Target: 6-carboxy-5,6,7,8-tetrahydropterin synthase from Pseudomonadota.

Target sequence: MITLSKTFTIEAAHYLPERPNPHGHSYEVEVWVKGDENSDYVIGEAKFDQKASAVVSQLDHRVLNDVIPVPTTENIARWIWNNLESELSLFKVVVRRPTIKMACEYYGGNYGIRGYAFTQPK

Starting minibinder sequence: SIELEATLIFVVDKRPGMTPAELEKELIETLEEQVEVLRKNNPNGPEELFQRVYRLTAAELRRQVPEILADPSRVVVVRITPTVTAPLQ

All structures and binding outcomes here were predicted by a model, and none was measured in an experiment.

## Variant 1: L27F, V75L, T83D

Together, L27F, V75L and T83D gave a predicted gain over the starting design. In the binder's first helix, F27 lay against target I113 as leucine had, offering a broader hydrophobic face. V75L in the second strand gave up contact with target N82, and T83D in a loop lost a glancing touch on target K122. No single swap could be credited, and all three were carried forward as the new parent.

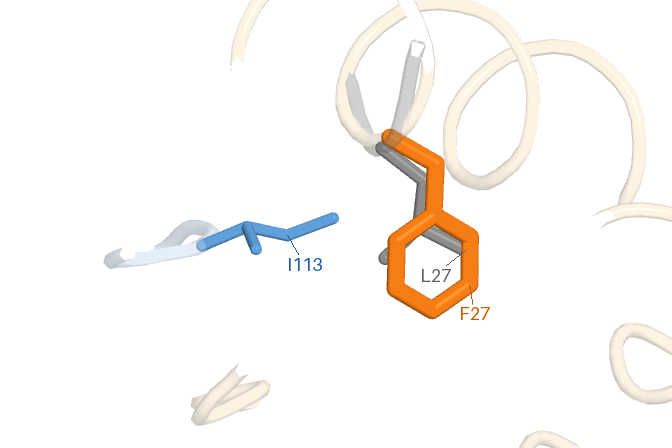
L27F beside target I113, with the old binder laid onto the new pose; the old side chain is gray, the new one orange and the target blue. Only one of the repeated predictions is pictured each time, with dashes for its possible hydrogen bonds; the text follows the consensus of the predictions, so the two can differ.

## Variant 2: T85K

T85K was predicted to bind more weakly than the parent. The binder's loop threonine had grazed target K122, whereas lysine found no lasting partner. Repulsion between the two lysines may have contributed, and new contacts from binder I9 to target V70 and binder V77 to target P69 did not compensate.

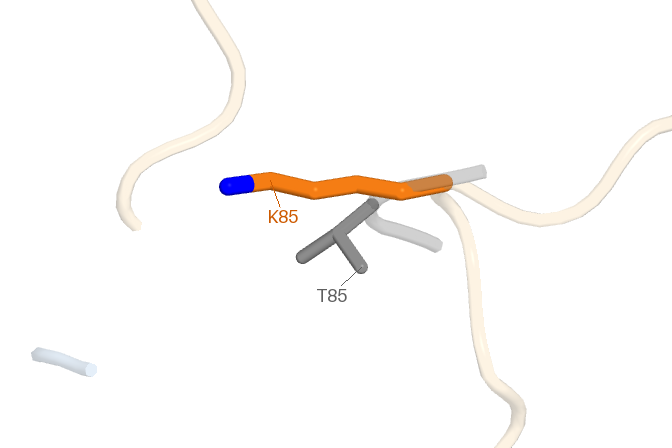
T85K, with the old binder laid onto the new pose and no target residue near enough to draw.

## Variant 3: L8W

L8W caused a large predicted loss. L8, in the binder's first strand, had rested against target A117, and with tryptophan the binder could not be placed reliably. The bulky ring system probably did not fit where this strand ran alongside the target's.

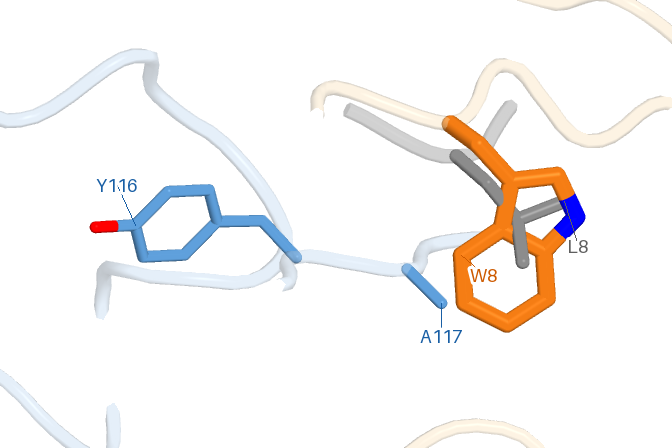
L8W laid onto the parent's pose, near target Y116 and A117.

## Variant 4: L38F

L38F was expected to reduce affinity sharply. From the binder's first helix, leucine had reached target A117 and F118. The variant yielded no trustworthy complex, which suggested that a rigid aromatic ring suited this space poorly despite being hydrophobic.

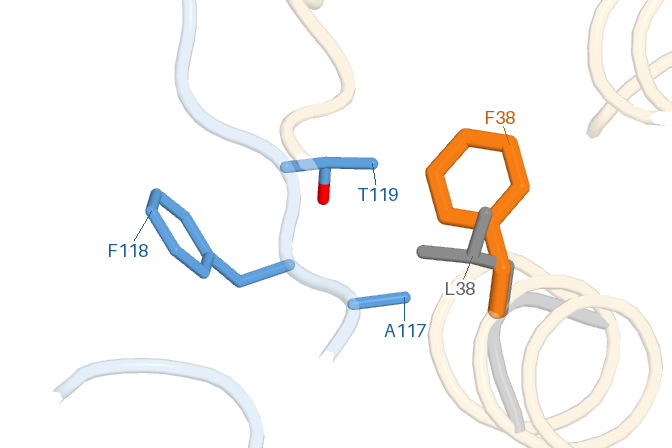
L38F laid onto the parent's pose, near target A117, F118 and T119.

## Variant 5: L8Y

L8Y was far inferior to the parent by the score. Leucine's contact with target A117 again gave way to an uncertain binding mode. With tyrosine and tryptophan behaving alike, the likely reading was that binder position 8 had too little room for a large aromatic.

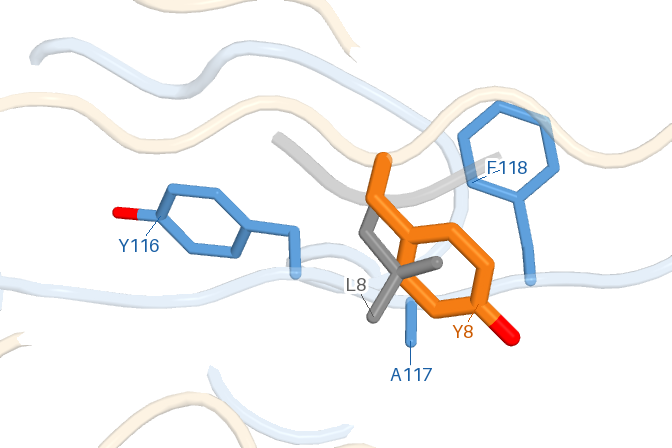
L8Y laid onto the parent's pose, near target Y116, A117 and F118.

## Variant 6: V77G

V77G was predicted to bind much more tightly. In the parent, this second-strand valine had no persistent target contact, and glycine only brushed target P69. The gains lay in the binder's first strand: E5 settled against target Q120, T7 hydrogen-bonded to the same residue, and I9 met target P17. Binder R74 lost its contact with target Y111.

Removing the side chain may have let the binder seat itself better, an effect felt away from the swap. This variant became the parent.

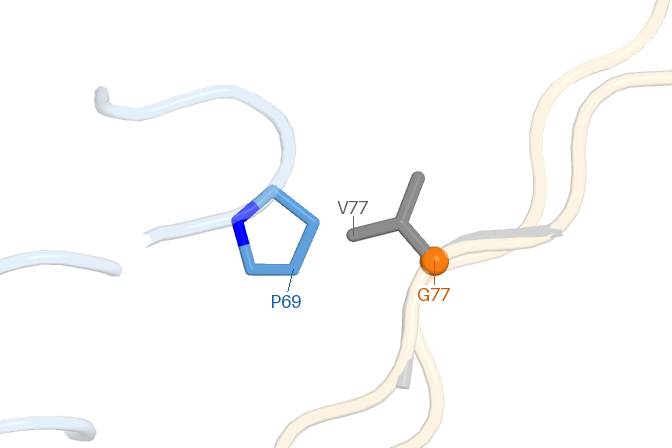
V77G beside target P69, with the old binder laid onto the new pose.

## Variant 7: I2A, L4V, E5Y

I2A, L4V and E5Y left predicted binding essentially unchanged. Near the binder's N-terminus, A2 lost a faint contact with target K122, while V4 leaned on target T119 and Q120 where leucine had only skimmed the surface. Y5 traded glutamate's side-chain hydrogen bond to target Q120 for contact with target P121, but kept the backbone bond to Q120. This end seemed tolerant of side-chain changes, and the parent was retained.

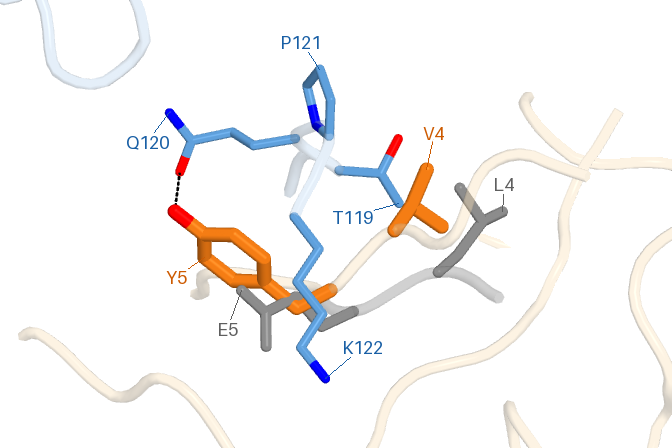
E5Y and L4V with target T119, Q120, P121 and K122.

## Variant 8: R15Q, T30V, G77P

Combining R15Q, T30V and G77P produced a large predicted loss. Binder Q15, in a loop, still met target Y111, and V30 in the first helix still met target I113. P77 pressed on target P69 and binder E26 gained contacts, but the E5 packing and T7 hydrogen bond to target Q120 disappeared. Both had arrived with G77, so proline may have undone that seating, though its effect was not isolated.

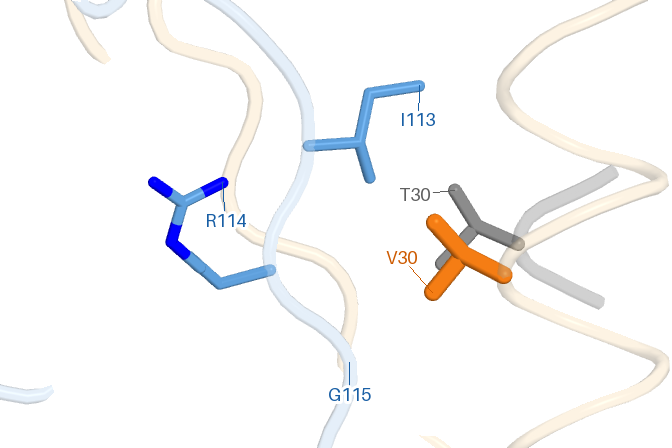
T30V with target I113, R114 and G115.

## Variant 9: E5H, L23Y, L38V

The variant with E5H, L23Y and L38V was inferior by the score. Binder H5 kept its backbone bond to target Q120, but the side-chain hydrogen bonds from binder positions 5 and 7 to that residue were lost. In the first helix, Y23 hardly reached target I113, and V38 met target T119 instead of A117 and F118. Looser hydrophobic packing may have outweighed the contacts gained elsewhere, but the swaps could not be separated.

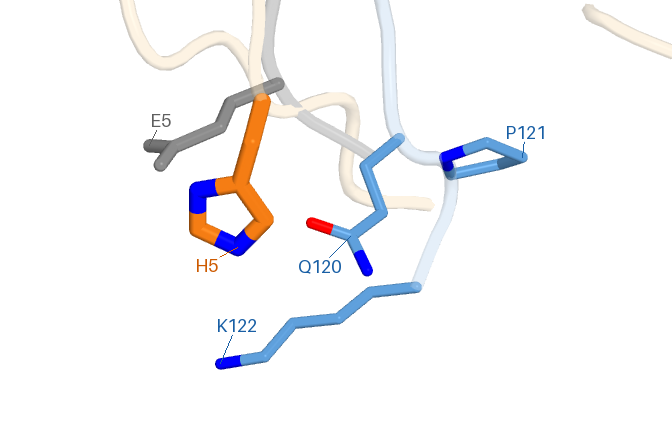
E5H with target Q120, P121 and K122.

## Variant 10: E3G, L8K, D13S

E3G, L8K and D13S were expected to reduce affinity greatly, and no dependable complex emerged. In the parent, E3 had paired its backbone with target K122, L8 had covered target A117, and D13 had engaged target N82, Y111 and G112. A charge at the hydrophobic position 8 was one plausible cause, as was disturbing both ends of the strand pairing.

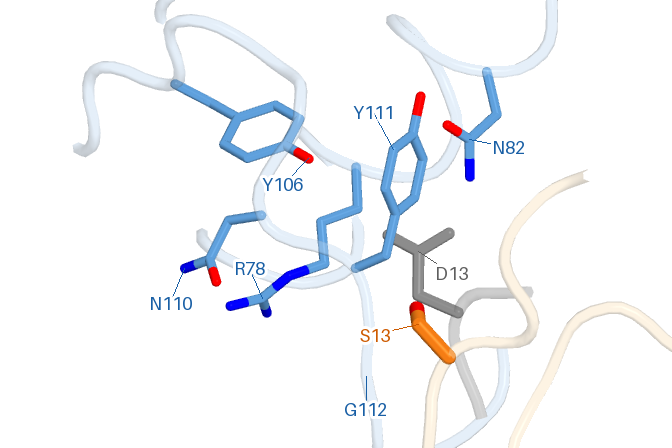
D13S laid onto the parent's pose, near target R78, N82, Y106, N110, Y111 and G112.

## Variant 11: F10L

With F10L alone, the design was predicted to bind far more weakly. F10 in the binder's first strand had lain against target I113, and the leucine variant could not be docked with any certainty. Hydrophobicity was apparently not enough here; the ring's size or flat shape probably mattered too.

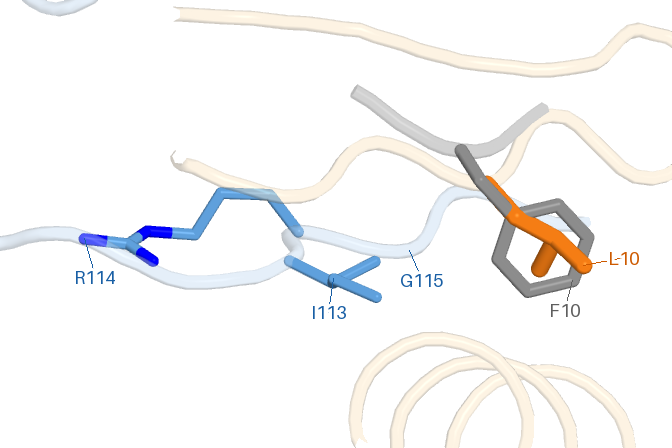
F10L laid onto the parent's pose, near target I113, R114 and G115.

## Variant 12: F10L, V11F, L75E

F10L, V11F and L75E together were far inferior by the score, and the binder's placement was unresolved. Besides the F10 contact with target I113, the parent had V11 against target P69, V70 and Y116, and L75 had by now come to rest on target P69 and W79. Extra bulk or charge could have disturbed these hydrophobic contacts, but F10L had already caused a large loss by itself.

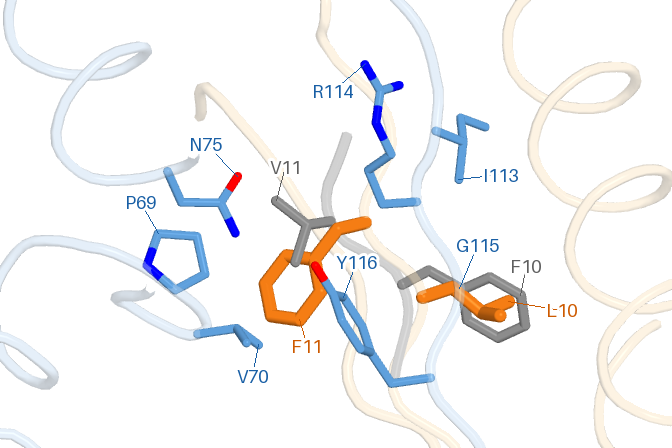
V11F and F10L laid onto the parent's pose, near target P69, V70, N75, I113, R114, G115 and Y116.

## Variant 13: D13E, K14R, L23Q

D13E, K14R and L23Q brought a large predicted loss. Binder E13 kept the backbone bond to target G112 and contact with target Y111, but the longer acid no longer hydrogen-bonded to target N82. Binder loop residues R14 and P16 were out of steady contact with Y111, and polar Q23 only grazed target I113, which leucine had covered. Either region could have accounted for the result.

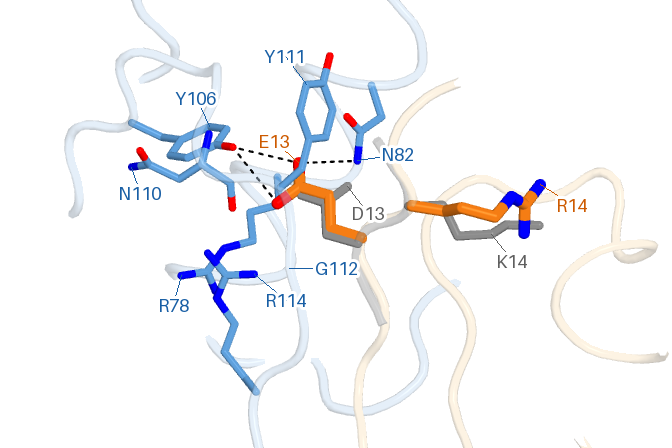
D13E and K14R with target R78, N82, Y106, N110, Y111, G112 and R114.

## Variant 14: Q34W, L38F, N42S

The Q34W, L38F and N42S variant was predicted to bind much more weakly. Q34 in the binder's first helix had hydrogen-bonded to the backbone of target G115 and A117; tryptophan, lacking that amide, merely leaned on A117. F38 shifted to target T119, and loop residue S42 lost asparagine's hydrogen bond to it. Binder E5, T7 and I9 also lost contacts. Since L38F alone had been very costly, the share of the other swaps remained unknown.

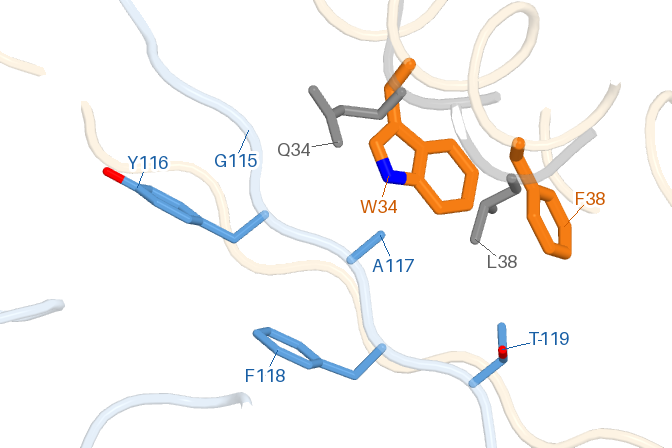
Q34W and L38F with target G115, Y116, A117, F118 and T119.

## Variant 15: V11Y

V11Y was expected to cut affinity substantially. This first-strand position kept its backbone bond to target R114 and contact with target Y116, but no longer touched target P69 and V70. Binder I9 also stopped packing against target P17 and Y116, while binder R74 moved its packing from target N82 to Y111. Tyrosine seemed too large for the niche that valine had filled.

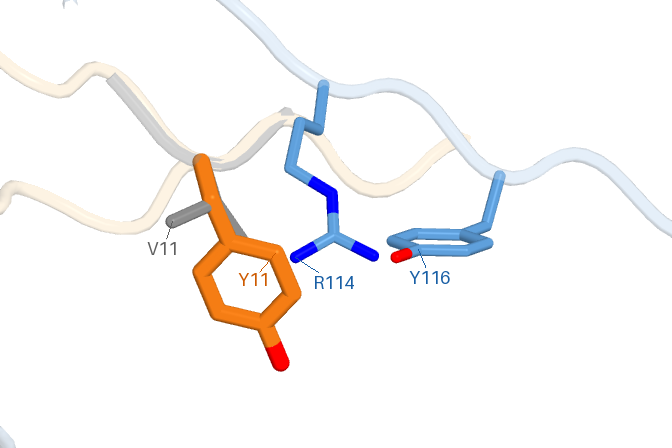
V11Y beside target R114 and Y116, with the old binder laid onto the new pose.

## Variant 16: L38S

L38S led to a predicted loss. The small polar serine held none of leucine's contacts with target A117 and F118. Binder E5 and T7 also loosened from target Q120 and F118, respectively, although binder F10 and T30 gained contacts. Taken with the larger loss for phenylalanine, this suggested that the helix needed a medium-sized aliphatic side chain here.

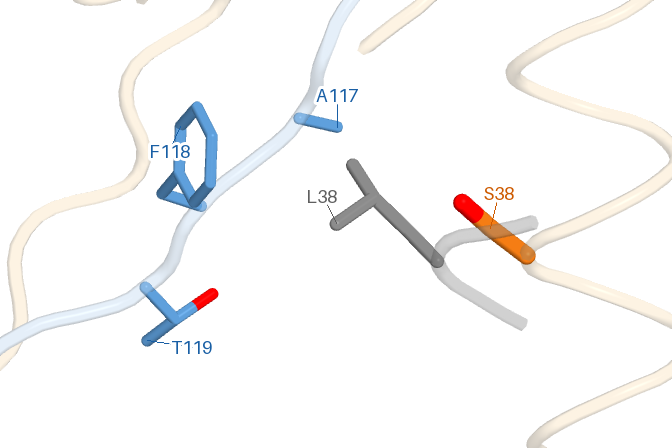
L38S with target A117, F118 and T119.

## Variant 17: I2H

I2H was about level with the parent by the score and was not kept. Isoleucine in the binder's N-terminal loop had only skimmed target K122, and histidine made no lasting contact, so there had probably been little to lose.

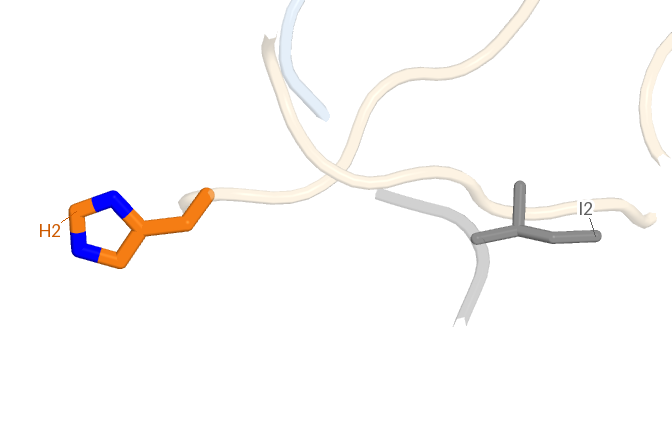
I2H, with the old binder laid onto the new pose and no target residue near enough to draw.

## Variant 18: D13I

For D13I, the predicted loss was large. At the end of the binder's first strand, isoleucine preserved the backbone bond to target G112 and contact with target Y111, but could not hydrogen-bond to target N82. Binder I13 and L75 both gained contact with target R78, and binder I9 with target V70. Extra packing apparently could not replace a well-placed carboxylate, which may also have benefited from the positive charge of R78.

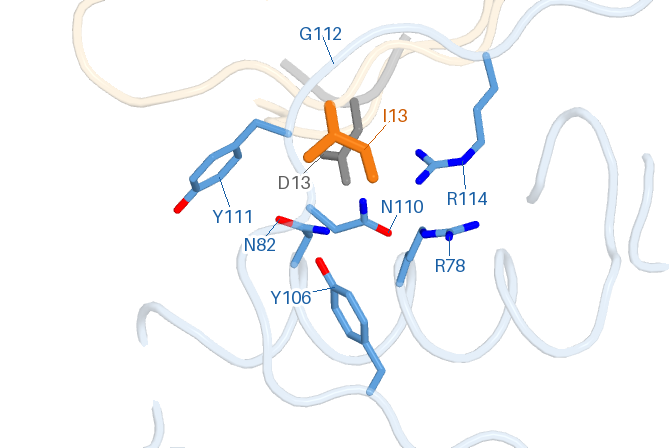
D13I with target R78, N82, Y106, N110, Y111, G112 and R114.

## Variant 19: I2L

I2L made no appreciable difference to predicted affinity, and the parent stayed. Leucine brushed target K122 just as isoleucine had, consistent with binder position 2 lying at the fringe of the interface.

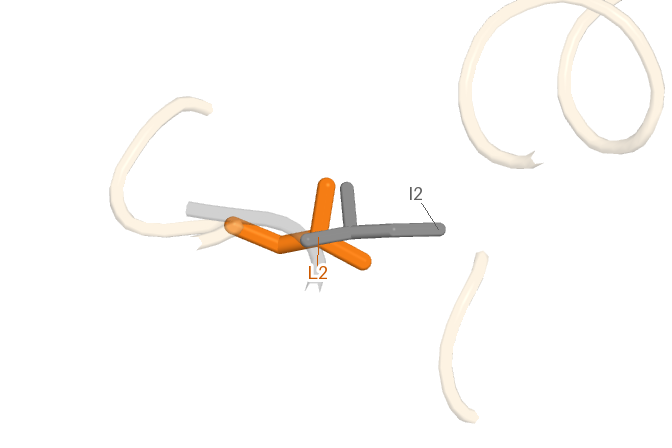
I2L, with no target residue near enough to draw.

## Final design and what the target wanted

The best design was variant 6, carrying L27F, V75L, V77G and T83D. It was predicted to bind far more tightly than the starting design, and its interface was modelled with confidence.

Final sequence: SIELEATLIFVVDKRPGMTPAELEKEFIETLEEQVEVLRKNNPNGPEELFQRVYRLTAAELRRQVPEILADPSRLVGVRITPDVTAPLQ

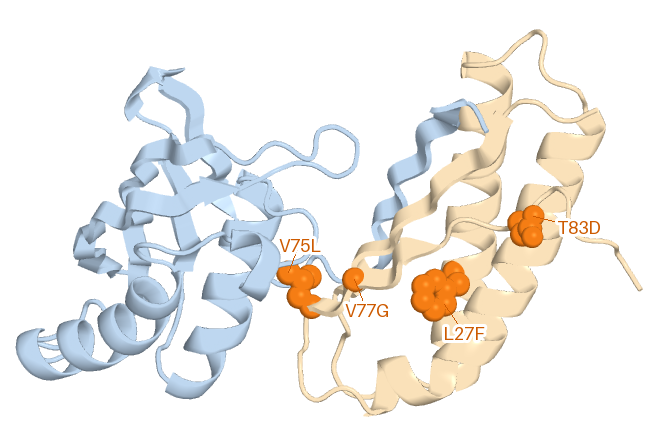
The whole final complex, with the target pale blue, the binder pale orange and the side chains that differ from the start as orange spheres.

The predictions favored a binder strand paired backbone to backbone with target G112 through K122, using binder positions 3, 5, 7, 9, 11 and 13. Along it, size and shape appeared decisive: leucine at 8 against target A117, phenylalanine at 10 against target I113, and compact valine at 11 against target P69, V70 and Y116. Position 13 did best as aspartate, the only residue tried there that was seen to hydrogen-bond to target N82.

In the favored design, the binder's first helix added L23, E26, F27 and T30 around target I113, the Q34 amide against the target backbone, and L38 over target A117 and F118. Of these, only L38 was tested alone. Glycine at binder position 77 gave the clearest predicted gain while scarcely touching the target.

The predictions argued against large aromatics at binder positions 8, 11 and 38, leucine at 10, serine at 38, a hydrophobic replacement for D13, and lysine at 85, where the final threonine hydrogen-bonded to target K122. Binder position 2 tolerated every swap tried, and positions 4 and 5 accepted valine and tyrosine together, but none of these brought a predicted benefit.